# Side-chain changes in a minibinder for a halobacterial transcription factor

The target is a transcription factor from Halobacteria.

Target sequence: MTNVDNEAEDELRWTADGIEYTPHSMMHKAIVRMDPTKLEMLDGFERTDAGHKFAPEDSNVRVIVSGRDWSEKRILIYGSKSTEEARRHVETIVDRVTEIDHNAELVNGPEIKNIAVNGNLETPIQLEPLTVELTAEGIDVEYEPEQFPAAIVKLETPPVTFLLFSTGKFVIQGLRGFGDIEPAIERIQSLLD

Starting binder sequence: HELREITPPDIHQGVVFAKFLLGPDGELTEDAKAELRTLLSRFFRYMGLKPEPSKVDLIIFFV

Predicted structure:
Amino acid sequence: MTNVDNEAEDELRWTADGIEYTPHSMMHKAIVRMDPTKLEMLDGFERTDAGHKFAPEDSNVRVIVSGRDWSEKRILIYGSKSTEEARRHVETIVDRVTEIDHNAELVNGPEIKNIAVNGNLETPIQLEPLTVELTAEGIDVEYEPEQFPAAIVKLETPPVTFLLFSTGKFVIQGLRGFGDIEPAIERIQSLLD
Amino acid sequence: HELREITPPDIHQGVVFAKFLLGPDGELTEDAKAELRTLLSRFFRYMGLKPEPSKVDLIIFFV
């Protein structure tokens, strides 16, 4: 059975106040000790300027093994739906490498580095007056509609970045925990009042 | 005004954004890839991030 402690899904969710959002996927990082040349001996791993890339079969997850440290490499897992899923991929990779490099081992992680969330406040936002108001209150906000149609609002608590669109759609960046999603949405709502 | 380096979490957000732009039925044709490179570069620059081509290409590979 899957442990569903922190799980991203493509399903719509709603805050207590009825604001819809979708946590789509996660990004994780693990630290491993391994000889990276052994990865080139394994099926599916390909060396690139960004590191060794891998796309597991029957999965939307994408993996990069990177780092220039001779003793520690980073396994970056993009698109997992849970930390348990990310862990299974890391363990599989380490196990495969260990068959040809017996000193390979998982040192740390996987650790959540981002949770990707989209949502919709379902009401239009007048971004220009909002930007003026928030700036006057000392909120870190930037809006340059000639460059991009969203206002960028950086919050401190929780420490996330919102992209706000005039339609009421939003994107949240920088979330490290599922428990921070609804507090972040409530914070942005309070700034709109 | 200084652009900062794209980090792995930024790459993740780029992949999610690119998939959203492409849509669930979209094909990642060569024309679609070219359009995504442009849109991702604009996205990152607007976010204050240096849109390094290798990072943008990595995002497209992950789409």

All structures and binding effects described here are computed estimates that only experiments could confirm.

## H12L+L58F

Problem: How does H12L+L58F look for binding?

Solution: Poor; predicted binding deteriorates. In the starting binder, H12 on helix 1 hydrogen-bonds to target S25 and N114 and lies against M26, M27, Y78 and A116, while L58 on helix 3 touches target I64. The variant cannot be placed reliably on the target. Leucine cannot form histidine's side-chain hydrogen bonds, but this pair does not separate the two changes. The start remains the incumbent, the best design so far.

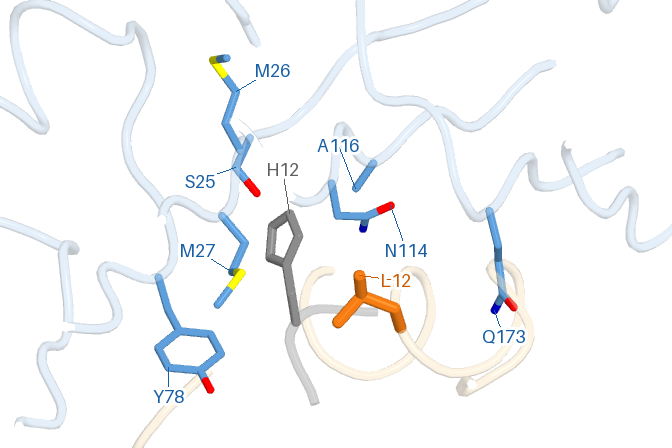
H12L, overlaid on the earlier design's pose near target S25, M27, Y78 and N114, with the old side chain gray, the new one orange and target residues blue. Only one of the repeated predictions is pictured each time, with dashes for its possible hydrogen bonds; the text counts only contacts that most of the models share.

## Q13N

Problem: Does Q13N leave binding intact?

Solution: Yes, and it is predicted to improve it. On binder helix 1, Q13 rests against target N114 and Q173 and hydrogen-bonds to the backbone of I172. N13 keeps the Q173 contact and hydrogen-bonds to N114 instead. Being one carbon shorter, it may position its amide better. Q13N is carried forward.

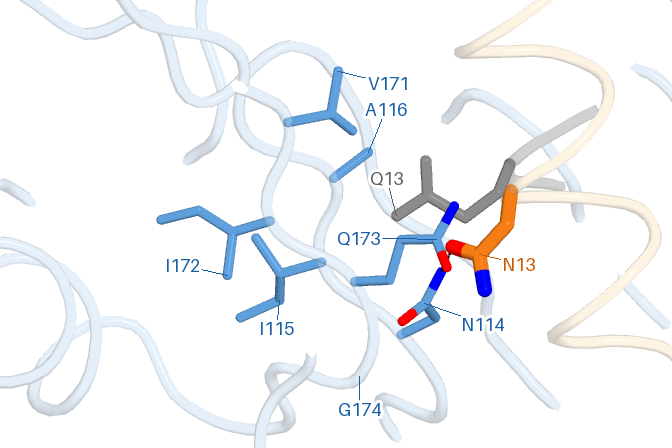
Q13N beside target N114, I172 and Q173.

## P9E

Problem: Would you expect P9E to loosen this binder's hold on the target?

Solution: Yes, the modelled hold loosens. P9, early in binder helix 1, touches target N114. E9 instead meets target K113 and forms a salt bridge with R176, and the backbone of binder P8 gains a hydrogen bond to target Y78. These gains do not explain the result; perhaps proline's rigidity matters more. The incumbent keeps P9.

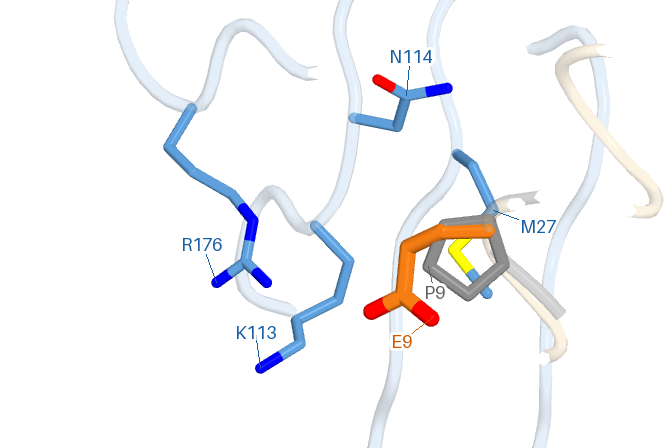
P9E with target M27, K113, N114 and R176.

## V16A

Problem: Would you expect V16A to help this binder engage the target?

Solution: No, predicted engagement seems unaffected. V16 on binder helix 1 sits against target A116, which the smaller alanine only grazes. Elsewhere, binder Y46 picks up target E142. The valine contact appears to contribute little, but with no advantage to alanine, V16 stays.

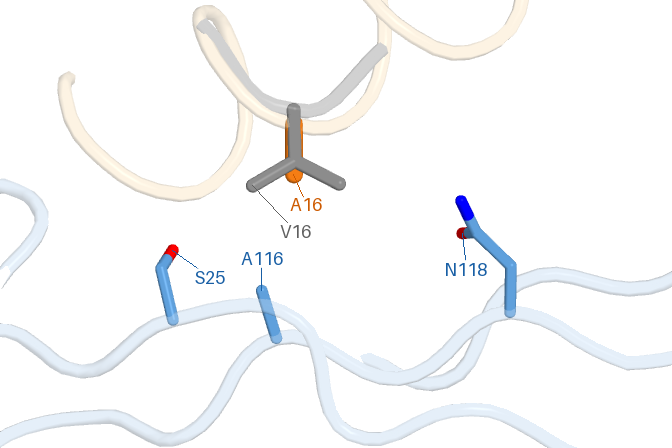
V16A near target S25, A116 and N118.

## P8K+R42K

Problem: Does the binder bind the target better with P8K+R42K?

Solution: No, it is predicted to bind far worse. On binder helix 1, both P8 and K8 contact target M27 and L76. On helix 2, both R42 and K42 only brush target Q147. Putting a flexible, charged chain against a hydrophobic patch is a plausible cost, but the partners are unchanged and neither change is tested alone. Both are dropped.

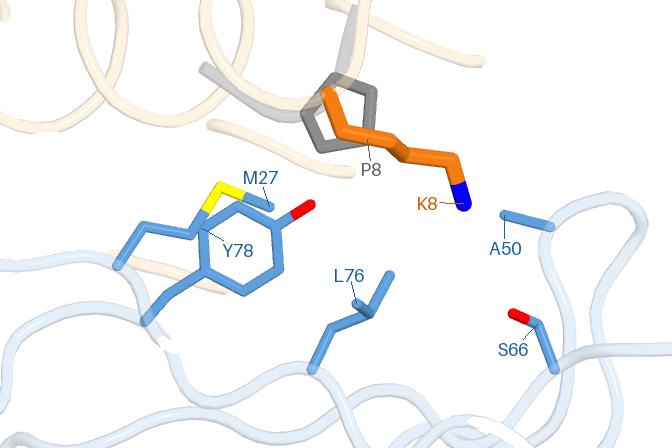
P8K beside target M27, L76 and Y78.

## F62D

Problem: Weaker or stronger: the binder with F62D?

Solution: Weaker, by prediction. F62 on binder helix 3 lies across target R62, I64 and Y78, whereas aspartate scarcely reaches even the arginine. Opposite charge apparently cannot make up for the lost nonpolar packing. The incumbent stands.

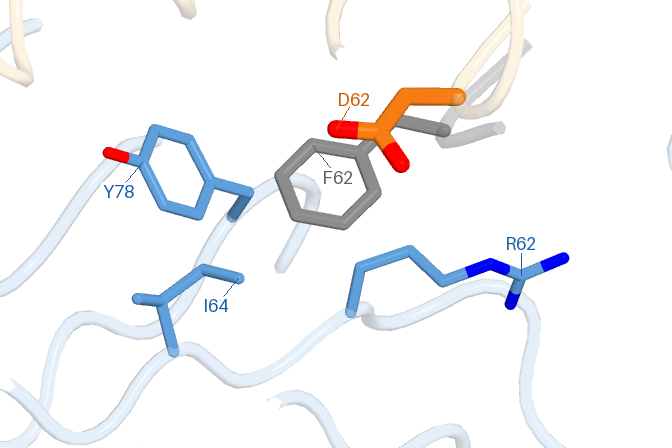
F62D facing target R62, I64 and Y78.

## M47R

Problem: How does M47R look for binding?

Solution: Poor; computed binding declines. M47 on binder helix 2 touches target I152, and so does arginine, but binder Y46 loses a hydrogen bond to the backbone of target E142. That loss may contribute, as may placing a charge beside a hydrophobic side chain. M47 stays.

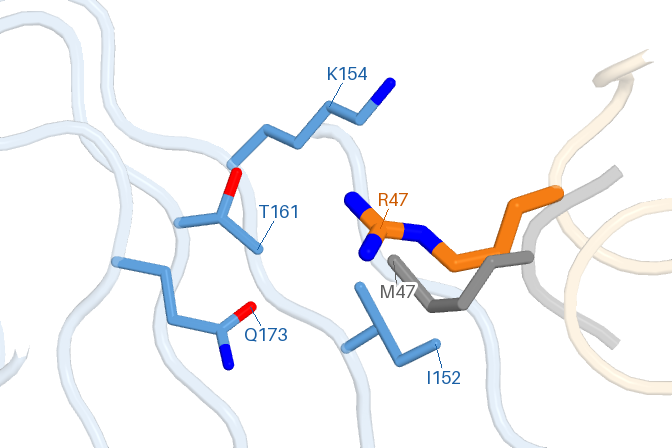
M47R among target I152, K154 and T161.

## L58F

Problem: Does L58F by itself leave binding intact?

Solution: No, it severely impairs predicted binding. Both residues contact target I64, but with phenylalanine the binder shifts on the target, suggesting that the ring is too bulky for the space leucine fills. This could account for the H12L+L58F result, though it does not show H12L to be harmless. L58 is retained.

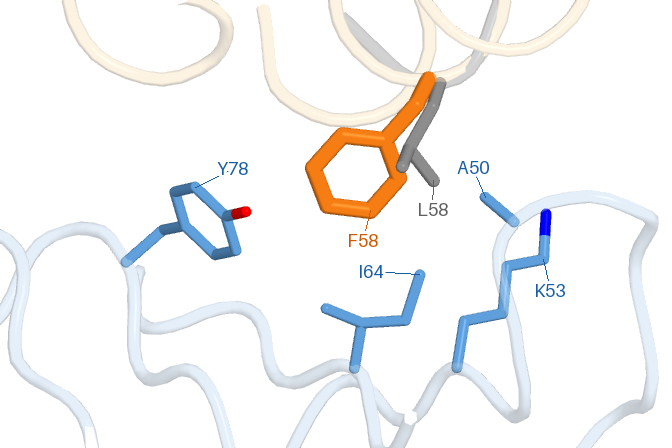
L58F near target A50, K53, I64 and Y78.

## I11L+H12F

Problem: Would you expect I11L+H12F to loosen this binder's hold?

Solution: Yes, the predicted hold loosens greatly. In the incumbent, I11 leans on target Y78 and H12 hydrogen-bonds to target S25 and N114. The variant has no dependable bound arrangement from which to read contacts. Both variants that make binder position 12 nonpolar behave this way, hinting that histidine's hydrogen bonds matter, although each carries a second change. Neither change is kept.

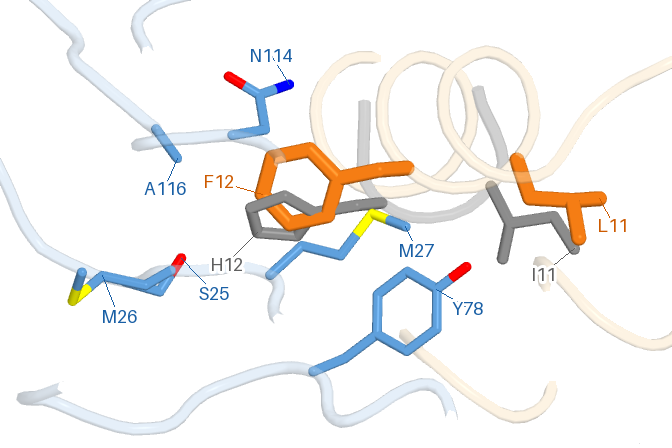
I11L+H12F with target S25, M27, Y78 and N114.

## F17L

Problem: Would you expect F17L to help this binder engage the target?

Solution: Yes, it is expected to help. On binder helix 1, leucine keeps phenylalanine's contacts with target F148 and L163. Binder P9, L21 and R42 gain contacts with target M27, F165 and Q147 respectively, while binder Y46 loses target F148 and its hydrogen bond to E142. A smaller hydrophobic residue may let the surrounding surfaces settle together. F17L joins Q13N in the incumbent.

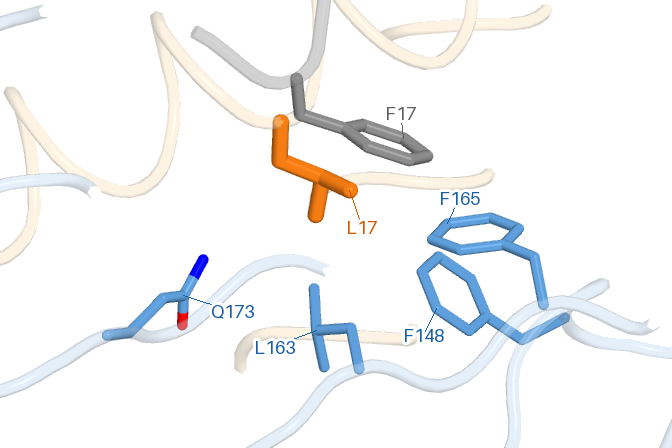
F17L beside target F148, L163 and F165.

## F43Y

Problem: Does the binder bind the target better with F43Y?

Solution: Yes, modelled binding is better. F43 on binder helix 2 sits among target F148, I152, L163 and Q173. Tyrosine still meets F148, L163 and Q173, and adds a hydrogen bond to Q173. Its hydroxyl seems to suit the polar rim of this hydrophobic patch. F43Y is carried forward.

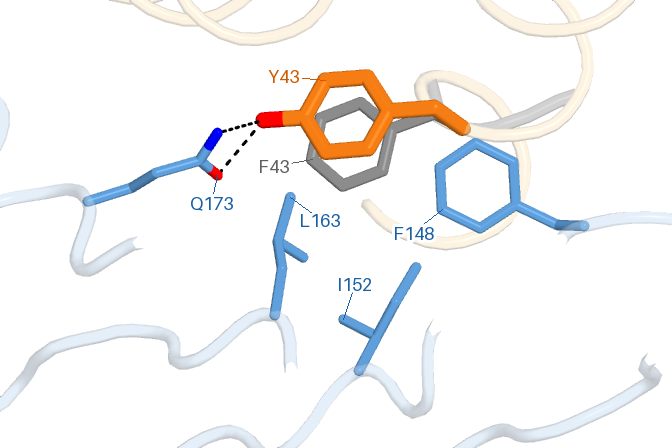
F43Y among target F148, I152, L163 and Q173.

## L39F+Y46H

Problem: Weaker or stronger: the binder with L39F+Y46H?

Solution: Weaker, as computed. On binder helix 2, F39 adds target P149 to leucine's contact with F148, and H46 adds target E142 and F148 to tyrosine's E144 and I152. However, binder L21 leaves target F165, and binder R42 loses its packing and hydrogen bond with target Q147. These losses may outweigh the gains, though neither change can be singled out. The incumbent stands.

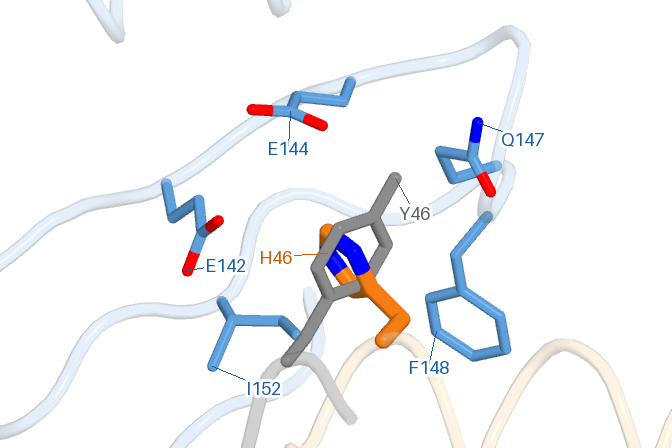
Y46H near target E142, E144, F148 and I152.

## F62L

Problem: How does F62L look for binding?

Solution: Unremarkable, with predicted binding about the same. Leucine preserves the contacts with target R62, I64 and Y78, and binder L58 gains target A50. Taken with F62D, this suggests that the site needs nonpolar bulk, aromatic or not. The incumbent keeps F62.

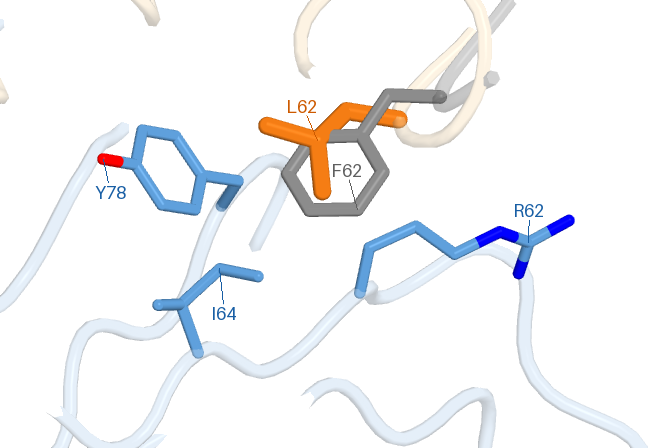
F62L facing target R62, I64 and Y78.

## N13E

Problem: Does N13E leave binding intact?

Solution: No, it sharply impairs modelled binding. Binder E13 touches target N114 and Q173, bonds through its own backbone to Q173, and hydrogen-bonds to the backbone of G174. Yet asparagine's bond to N114 is gone, and binder M47 loses target K154. Glutamate has glutamine's length, but its side chain cannot donate a hydrogen bond and its charge is probably costly to bury. N13 stays.

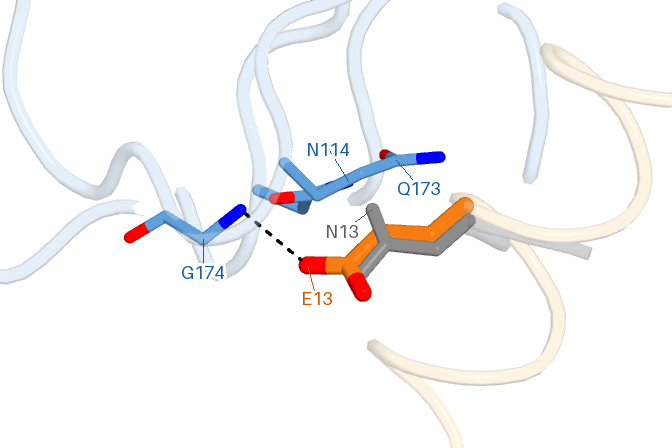
N13E beside target N114, Q173 and G174.

## L39M

Problem: Would you expect L39M to loosen this binder's hold?

Solution: No, the computed hold is essentially unchanged. Methionine keeps leucine's contact with target F148 and reaches P149. Binder Y46 gains hydrogen bonds to the target backbone at E142 and Y143, while binder R42 loses its bonds to target Q147 and binder L21 leaves target F165. The exchanges may simply cancel. L39 is retained.

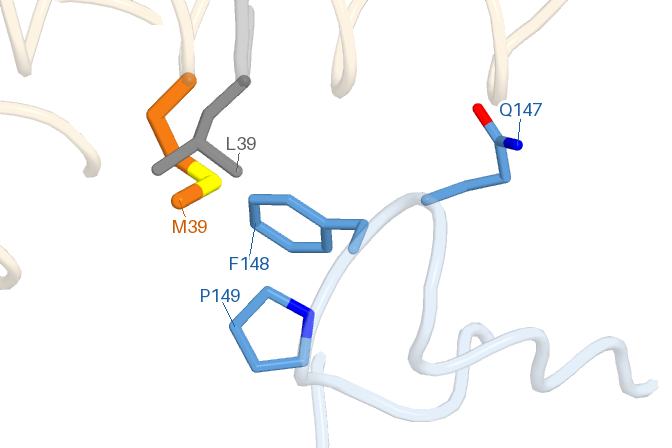
L39M with target Q147, F148 and P149.

## M47T

Problem: Would you expect M47T to help this binder engage the target?

Solution: No, it is predicted to hinder engagement. The incumbent's M47 now reaches target K154 and T161, whereas threonine only skims I152. Binder P9 and Y43 also lose packing against target N114 and Q173 respectively. Together with M47R, this points to a preference for a long, uncharged side chain. M47 stays.

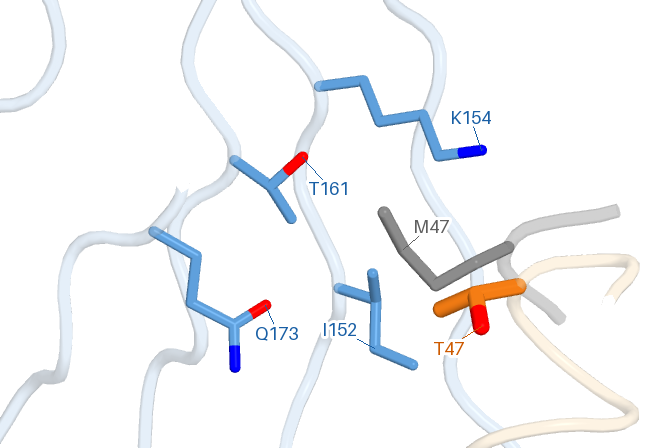
M47T near target I152, K154 and T161.

## P9Y

Problem: Does the binder bind the target better with P9Y?

Solution: No, predicted binding is worse. Tyrosine keeps proline's contacts with target M27 and N114 and extends to K113 and R176, although binder L21 loses target F165. As with P9E, new partners bring no benefit, which fits the idea that proline helps shape the beginning of helix 1. P9 is retained.

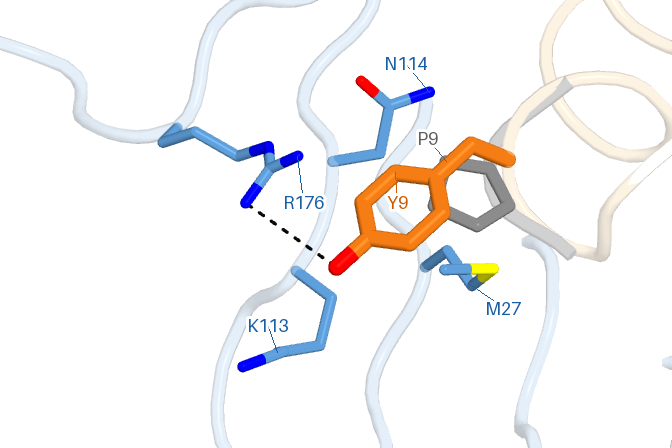
P9Y with target M27, K113, N114 and R176.

## Y46M+F61A

Problem: Weaker or stronger: the binder with Y46M+F61A?

Solution: Stronger, by prediction. Binder M46 keeps tyrosine's contacts with target E144 and I152 and adds E142 and F148. On helix 3, A61 all but gives up phenylalanine's contact with target K53, which binder F62 now meets. Binder M47 gains target I152, while binder R4 comes close to the similarly charged target K154. Flexible methionine may fit better, or alanine may make room for its neighbor; the credit cannot be divided. Both changes are kept.

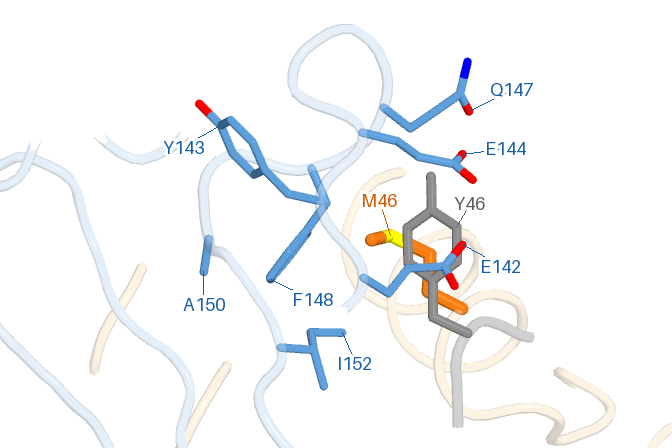
Y46M among target E142, E144, F148 and I152.

## Q13N+F17L+F43Y+Y46M+F61A

This incumbent is the best design of the series, with far better predicted binding than the start and a confidently modelled interface.

Final binder sequence: HELREITPPDIHNGVVLAKFLLGPDGELTEDAKAELRTLLSRYFRMMGLKPEPSKVDLIIAFV

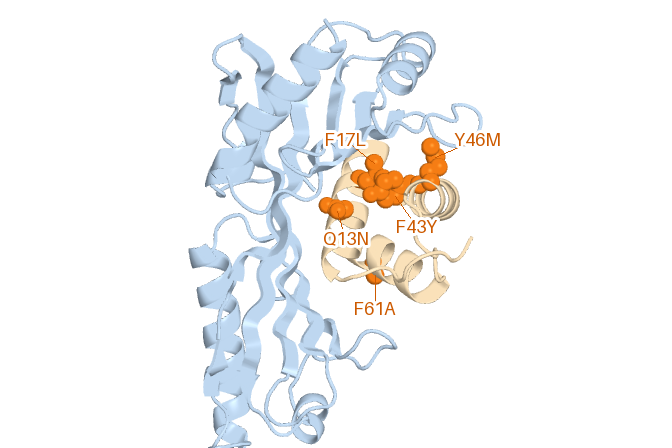
The whole final complex, with the target pale blue, the binder pale orange and side chains that differ from the start as orange spheres.

## What this target wants from a binder

On binder helix 1, the predictions favor hydrogen-bonding side chains facing target S25 and N114: a short, neutral amide at 13 and probably histidine at 12. They also favor proline at 9 and, on the evidence of a paired change, perhaps at 8.

Around target F148, I152 and L163, they favor hydrophobic residues of fitting size: leucine at binder position 17, tyrosine at 43 to bond with target Q173, and methionine at 47. Methionine at 46 is favored together with alanine at 61. Against target I64, they favor leucine at binder position 58 and either phenylalanine or leucine at 62. Binder positions 16 and 39 tolerate modest nonpolar changes.

The predictions disfavor glutamate at binder positions 9 and 13, aspartate at 62, arginine or threonine at 47, and aromatic bulk at 9 or 58, even where such changes add contacts.